Client: The target is an Ltp family lipoprotein from bacteria, possibly a single domain of it: DHTPLGNSSSSSKESSSNTNNTSSTFSQQQALRSAETYLKYSAFSKKGLINQLEFEGFSNSDATYAAEHCGADWNEQAFKCAQSYLLYSSFSYKGLVDQLKFEGFTSSQAEYGASKAYK

The starting nanobody, numbered sequentially along its chain, is: QVKLEESGGGLVQAGGSLRLSCAASGRTDGINLMGWFRQTPGKERELVAAISWYRRSTHYADSVKGRFTISRDNAKSTVYLQMNSLKPEDTAVYYCAAVDYLEKEAYWGPGTQVTVSS

Predicted structure:
Amino acid sequence: DHTPLGNSSSSSKESSSNTNNTSSTFSQQQALRSAETYLKYSAFSKKGLINQLEFEGFSNSDATYAAEHCGADWNEQAFKCAQSYLLYSSFSYKGLVDQLKFEGFTSSQAEYGASKAYK
Amino acid sequence: QVKLEESGGGLVQAGGSLRLSCAASGRTDGINLMGWFRQTPGKERELVAAISWYRRSTHYADSVKGRFTISRDNAKSTVYLQMNSLKPEDTAVYYCAAVDYLEKEAYWGPGTQVTVSS
């Protein structure tokens, strides 16, 4: 598996950054770094990213923090997700919107993503 | 490059079951969607199933819903298709496919024959 997570020694990096623009806990920071790594390799809905982080063992609150602070634009994530599906197979427009909703995107995000990708 | 290899095809009686496997090798870091298509002679290749790699979200063709299950191996770049309640119309060459998110490319395996006798 190409996505191993869990660098326990990364805790040594926290001592120098606690005075920056935002306060966060170490566990929130770990969830955020994990979220950033996942987004490097795939597109996610906000709900899907939270679920994946929980699967990895992060609490709901830490996973939610990460999804809210990772910088993702969820409309653009829906677009990128739609692109992956269209590389995989043909879809009707409605089918693509439905698949994006199944991925956890809101209706408006799914419509945005599908309409942008379906050209 | 990514190489896909299918296994598990063969001959089975109607009503029976088969399990297909597809192993991805090579540079697999960017694979985010994998799954299965099938093709009968003289027809276009049709979608059977897909699974999103990290979310494990699934998609199935209507003709196989409730009978086929796609899953992935947590430790390997491998996906499975469990095919139950097989019918003669499921006879086809089954192809593994994968999408690489980083390279924006799709890859295909060589295919494996599934034959369901009545």

Consultant: Every structure and binding outcome here is a computed prediction, with no experiment behind it.

Client: True or false: compared with the starting design, Val99Phe changes predicted binding very little.

Consultant: False; predicted binding deteriorates sharply. Val99, in the binder's CDR3, rests against target Ser84, Leu87 and Tyr88. With phenylalanine there, no reliable bound arrangement emerges. The space probably suits a compact hydrophobic group and cannot take a ring.

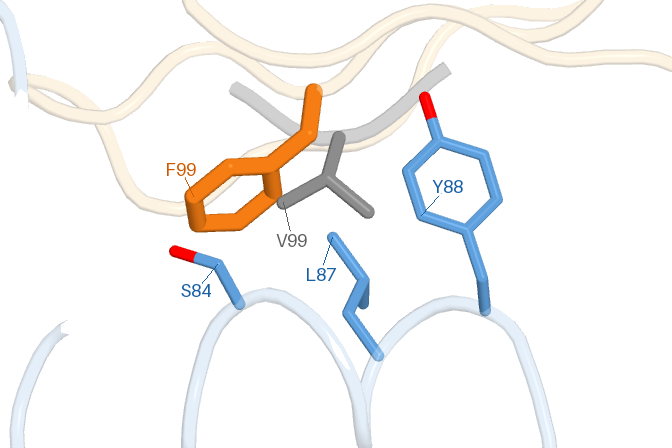
Val99Phe beside target Ser84, Leu87 and Tyr88, with the old side chain gray, the new one orange and target residues blue. These views use one predicted model apiece and draw its polar contacts as dashes; the text follows the consensus of the predictions, so the two can differ.

Client: Is Gly30Gln + Tyr101Thr predicted to bind more tightly than the starting design?

Consultant: No; predicted binding is much weaker. Gly30 in CDR1 only grazes target Tyr41, while Tyr101 in CDR3 lies across target Tyr41, Ser42, Ala43 and Lys80. The variant cannot be placed with confidence. Threonine may be too small to cover that patch, but losing glycine's flexibility could also matter.

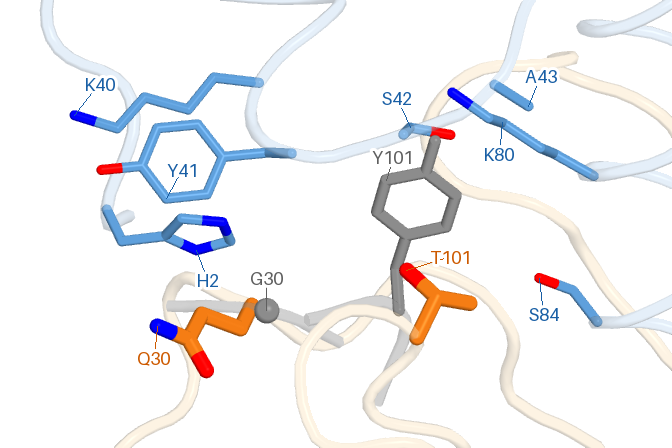
Gly30Gln + Tyr101Thr overlaid on the starting pose, near target Tyr41, Ser42, Ala43 and Lys80.

Client: Is Lys104Gln a gain or a loss for binding, in your view?

Consultant: Seemingly a gain, as modelled, and this variant becomes the working design. Lys104 in CDR3 just brushes target Gln83 and Leu87, whereas glutamine settles against Leu87. A neutral side chain is plausibly easier to hold beside a hydrophobic leucine than a charged one.

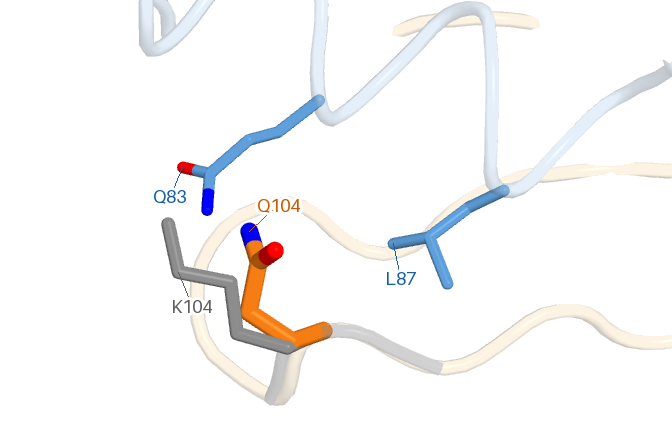
Lys104Gln beside target Gln83 and Leu87.

Client: Rate His59Phe + Ala106Glu as positive, negative or null for predicted affinity.

Consultant: Strongly negative, most likely. His59 in CDR2 touches target Phe91 and Gln99 and hydrogen-bonds to the latter. Phenylalanine, lacking ring nitrogens, keeps only the packing on Gln99. Position 106 in CDR3 skims target Leu87 either way. Binder Asn32 also leaves target Ser42, and binder Ala49 loses its backbone hydrogen bond to target Tyr88. Histidine's lost bond is a plausible cause, though the added charge could contribute.

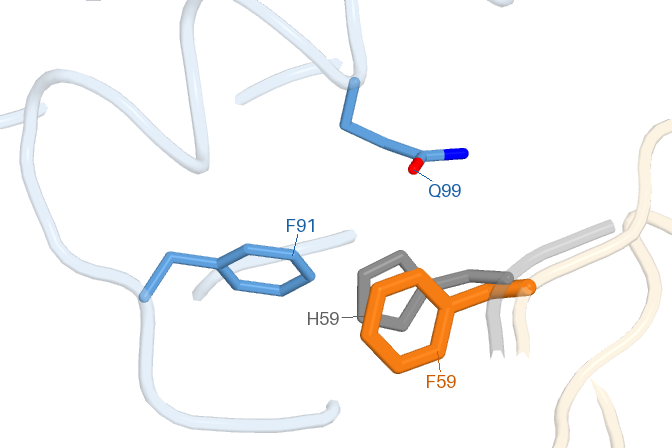
His59Phe beside target Phe91 and Gln99.

Client: True or false: compared with the working design, Leu33Met + Val99Trp changes predicted binding very little.

Consultant: False; predicted binding falls steeply. Leu33 in CDR1 meets target Tyr85 and Tyr88, so it and Val99 both bear on Tyr88. The variant has no dependable pose. Tryptophan at 99 fits the crowding suspected for phenylalanine, although methionine may share the blame.

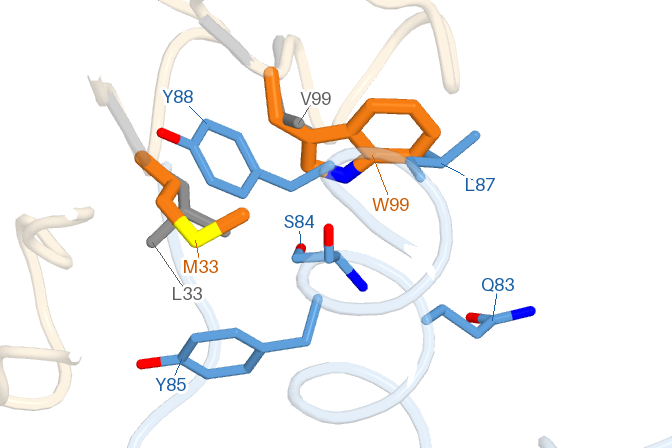
Leu33Met + Val99Trp overlaid on the working design's pose, near target Ser84, Tyr85, Leu87 and Tyr88.

Client: Is Asn32Asp + Tyr101Phe expected to bind more tightly than the working design?

Consultant: Yes, it is predicted to bind much more tightly, and both mutations carry forward. Asn32 in CDR1 touches target Ser42 and hydrogen-bonds to target Ser84; aspartate keeps the Ser42 contact and moves the hydrogen bond there too. Phe101 still covers target Tyr41, Ser42 and Ala43 but trades Lys80 for Lys40, which binder Leu102 now also reaches.

Some packing goes: binder Tyr54, Ser57 and Val99 leave target Phe44, Phe102 and Ser84, respectively. A carboxylate accepts hydrogen bonds well, and a ring without a hydroxyl is easier to bury, so either mutation could be responsible.

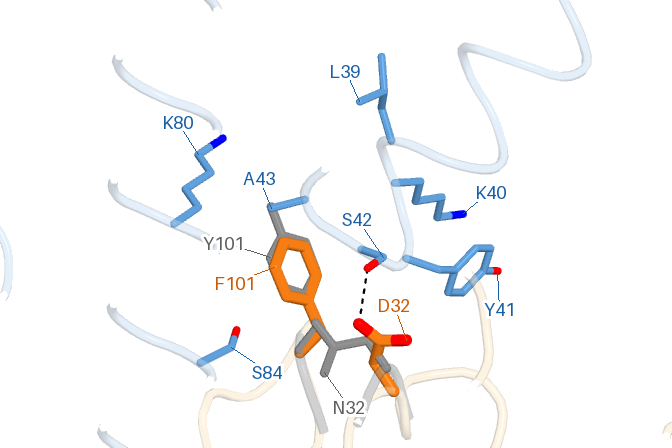
Asn32Asp + Tyr101Phe near target Lys40, Tyr41, Ser42, Ala43, Lys80 and Ser84.

Client: Would you call Asp29Phe + Leu33Met a gain or a loss?

Consultant: Seemingly a large loss in predicted binding. Position 29 in CDR1 hardly reaches target Tyr41 with either residue, and Met33 touches target Ser84, Tyr85 and Tyr88 just as leucine does. Binder Thr58 loses a backbone hydrogen bond to target Gln99, but the contacts do little to explain so large a drop. Both variants containing Met33 fare badly, though neither isolates it.

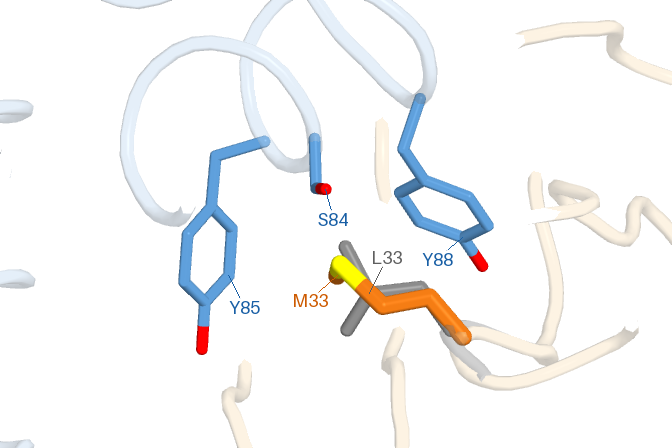
Leu33Met beside target Ser84, Tyr85 and Tyr88.

Client: How does the binder's Glu103Leu rate for predicted affinity: positive, negative or null?

Consultant: Null, most likely, so the working design stays as it is. This CDR3 position makes no lasting contact with the target as glutamate or leucine, which probably explains why removing the charge matters so little.

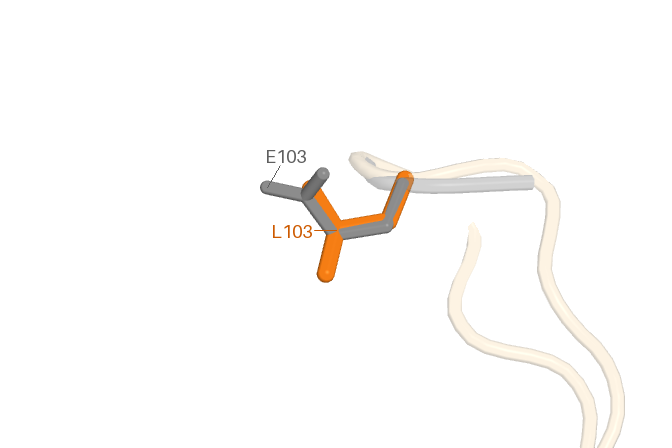
Glu103Leu in the binder, with no target residue close enough to draw.

Client: True or false: Trp53Leu + Glu103Leu leaves predicted binding close to that of the working design.

Consultant: False; predicted binding improves, and both mutations join the working design. Neither position 53 in CDR2 nor position 103 holds a contact with the target, before or after, so contacts do not explain it. Since Glu103Leu alone is neutral, the gain seems to need Trp53Leu, alone or in combination. Perhaps the smaller residue helps its CDR2 neighbors settle.

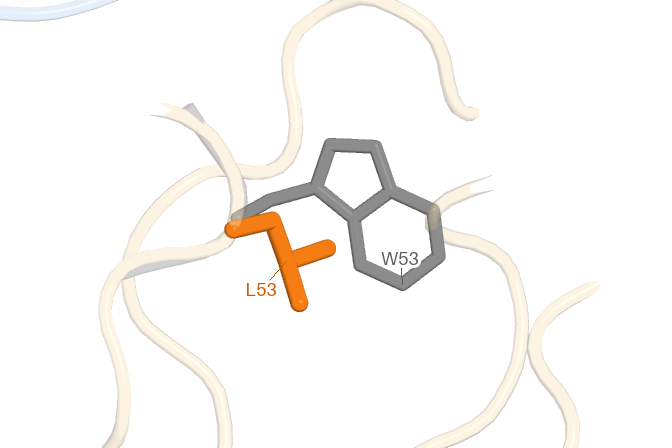
Trp53Leu, with no target residue close enough to draw.

Client: Does Ala50Asn bind more tightly in the prediction?

Consultant: No; predicted binding is weaker. Ala50 in CDR2 sits against target Tyr88. Asparagine hydrogen-bonds to that tyrosine, and binder Ala97 gains a contact with it. However, binder Gly35 and Trp36 lose their backbone hydrogen bonds to Tyr88, and binder Asp29 slips off target Tyr41. The larger side chain apparently disturbs the tyrosine's seating, so a new hydrogen bond can cost more than it brings.

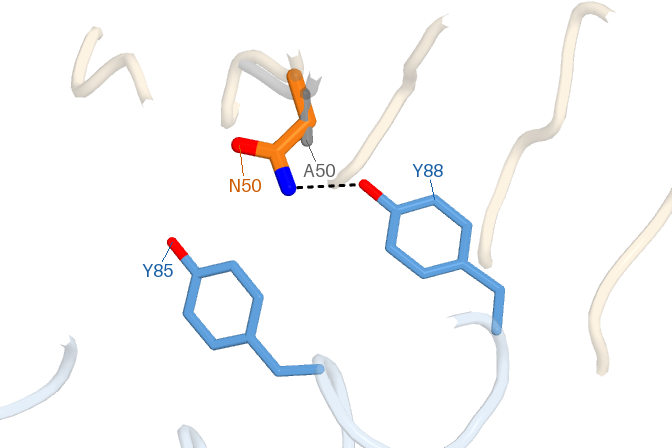
Ala50Asn beside target Tyr85 and Tyr88.

Client: In your view, is Tyr54Asp a gain or a loss?

Consultant: Seemingly a heavy loss in predicted binding. Tyr54 in CDR2 nestles against target Tyr38, Tyr41 and Ser42, and with aspartate the complex has no trustworthy arrangement. A short, charged group is probably a poor substitute for a ring among aromatic neighbors.

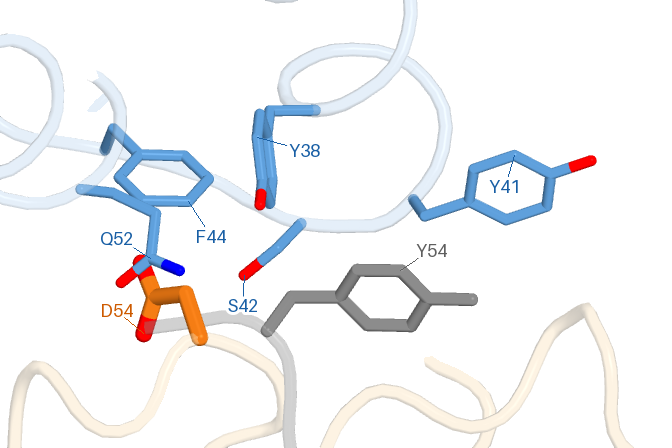
Tyr54Asp overlaid on the working design's pose, near target Tyr38, Tyr41 and Ser42.

Client: Rate Thr58Gln as positive, negative or null for expected affinity.

Consultant: Null, most likely, and threonine stays. This CDR2 residue hydrogen-bonds to target Gln99 through its backbone, which glutamine does equally. Hydrogen bonds from binder Gly35 to target Tyr88 and from binder Arg56 to target Asn51 drop out, without evident cost. The side chain at 58 seems to matter less than its main chain.

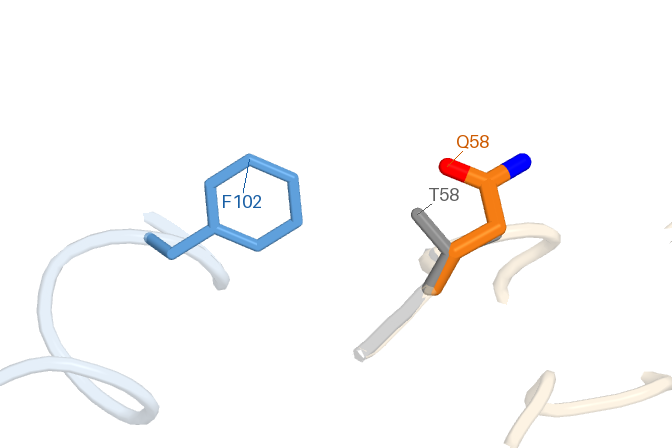
Thr58Gln near target Phe102.

Client: True or false: compared with the working design, Tyr54Glu changes predicted binding very little.

Consultant: False; predicted binding deteriorates badly. The ring's contacts with target Tyr38, Tyr41 and Ser42 give way to an uncertain pose, as with aspartate. Extra length does not rescue the acid, which suggests that this patch needs the ring, dislikes negative charge, or both.

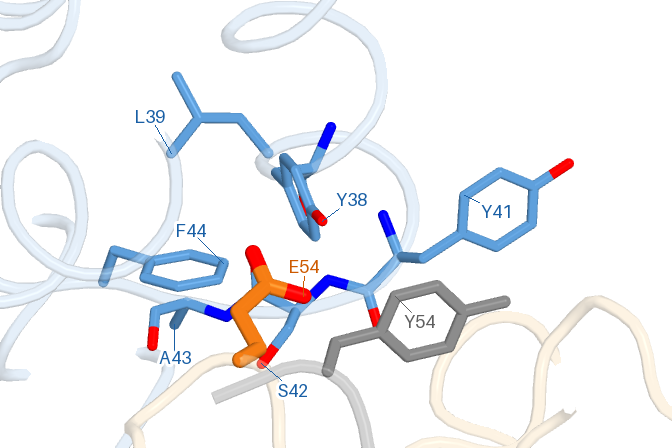
Tyr54Glu overlaid on the working design's pose, near target Tyr38, Tyr41, Ser42 and Phe44.

Client: Is Arg56Leu + Gln104Leu predicted to bind the target more tightly?

Consultant: No; it is expected to bind more weakly. Arg56 in CDR2 hydrogen-bonds to target Asn51 and Gln52 and leans on Gln52 and Phe55. Leucine touches all three but cannot make those bonds. Leu104 keeps glutamine's contact with target Leu87. Elsewhere, binder Tyr54 picks up target His2, while binder Phe101 and Leu102 lose target Lys40. The missing hydrogen bonds are a likely cause, though this pair alone cannot show that.

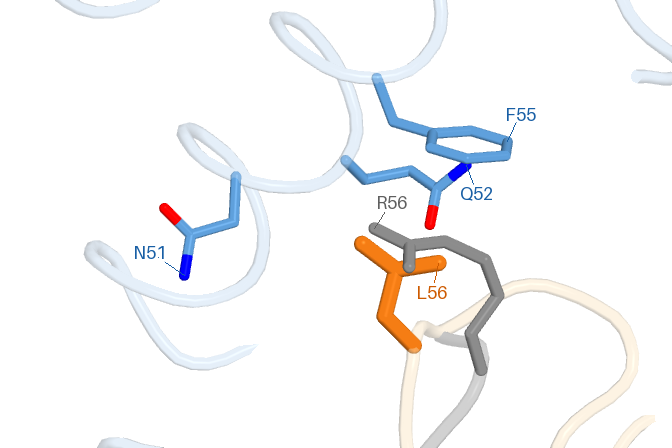
Arg56Leu beside target Asn51, Gln52 and Phe55.

Client: Is Leu33Gly + Arg55Ser a gain or a loss for binding?

Consultant: Seemingly a severe loss, as modelled. Arg55 in CDR2 forms a salt bridge with the target's Glu103 and lies against its Phe44. It also hydrogen-bonds to target Ser42, Tyr85 and the backbone of Ala43. Serine has neither the reach nor the charge for this, and glycine removes the side chain that meets target Ser84, Tyr85 and Tyr88. No convincing pose remains, and either mutation might be enough to cause that.

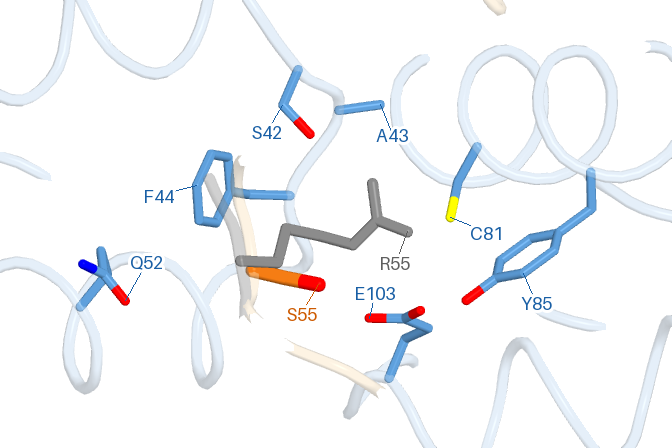
Leu33Gly + Arg55Ser overlaid on the working design's pose, showing position 55 near target Ser42, Phe44, Tyr85 and Glu103.

Client: Rate Arg56Leu on its own for predicted affinity: positive, negative or null?

Consultant: Negative, most likely. Leucine again lies against target Asn51, Gln52 and Phe55 without arginine's hydrogen bonds. This mutation is thus enough for a loss without Gln104Leu, and hydrophobic contact seems unable to replace polar bonds to the two amides.

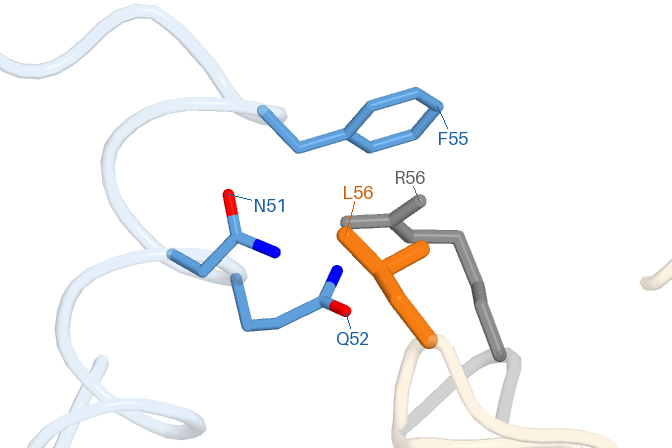
Arg56Leu alone beside target Asn51, Gln52 and Phe55.

Client: True or false: Arg56Tyr makes very little difference to predicted binding.

Consultant: False; predicted binding deteriorates. Tyrosine might in principle stack on target Phe55 or bond to an amide, yet it holds no stable contact with the target. Taken with leucine, this suggests the site favors arginine's long, flexible reach and its hydrogen-bond donors.

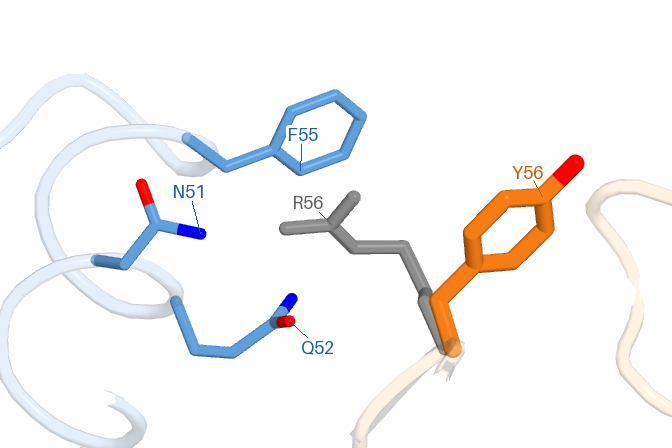
Arg56Tyr near target Asn51, Gln52 and Phe55.

Client: Is Asp32Tyr + Leu102Gln expected to bind more tightly than the working design?

Consultant: No; predicted binding is far weaker. Asp32 hydrogen-bonds to target Ser42, and Leu102 in CDR3 rests on target Lys40 and Tyr41. The variant finds no well-defined placement. Tyrosine may crowd Ser42, and glutamine may suit the Tyr41 ring less than leucine does, but their effects cannot be separated.

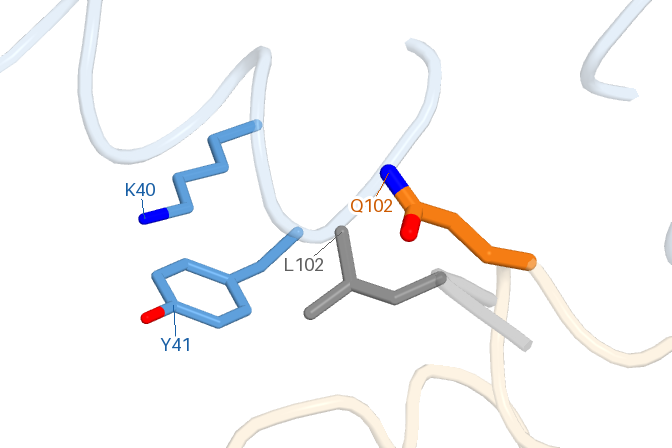
Asp32Tyr + Leu102Gln overlaid on the working design's pose, showing position 102 near target Lys40 and Tyr41.

Client: Which design comes out best overall?

Consultant: The one carrying Asn32Asp + Trp53Leu + Tyr101Phe + Glu103Leu + Lys104Gln. It is predicted to bind far better than the starting design, with a confidently modelled interface. Its sequence is: QVKLEESGGGLVQAGGSLRLSCAASGRTDGIDLMGWFRQTPGKERELVAAISLYRRSTHYADSVKGRFTISRDNAKSTVYLQMNSLKPEDTAVYYCAAVDFLLQEAYWGPGTQVTVSS

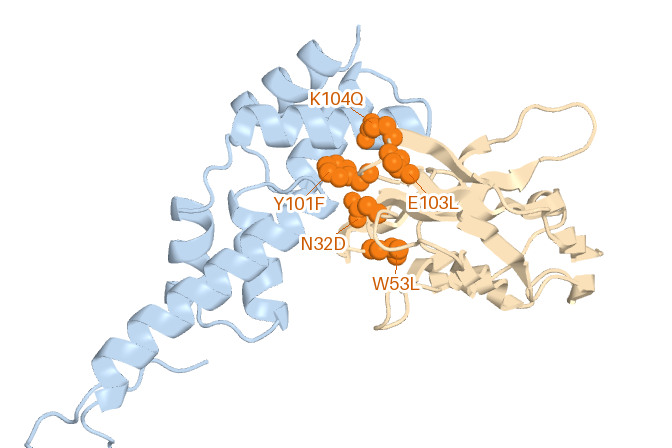
The whole final complex, with the target pale blue, the binder pale orange and the side chains that differ from the start as orange spheres.

Client: What does this target want from a binder?

Consultant: The predictions favor a close fit around target Tyr88. Binder Leu33, Phe37, Leu47, Ala50 and Val99 surround it, while the backbones of Gly35, Trp36 and Ala49 supply hydrogen bonds. Small hydrophobic residues are preferred at 50 and 99, and neutral Gln104 suits nearby target Leu87.

Along target Tyr38 to Ala43, they favor rings and hydrophobic groups, namely binder Tyr54, Phe101 and Leu102, with Asp32 bonding to target Ser42. The polar contacts come largely from CDR2: Arg55 and Ser57 to the target's Glu103, Arg56 to its Asn51 and Gln52, and His59 and the Thr58 backbone to its Gln99. Binder positions 58 and 103 tolerate the replacements tried, and leucine at 53 seems to help indirectly.

The predictions argue against rings at 99, asparagine at 50, acids at 54, and leucine or tyrosine at 56. Replacing Leu33, Arg55, His59 or Leu102, or shrinking the ring at 101, also looks risky, though that evidence comes only from paired mutations.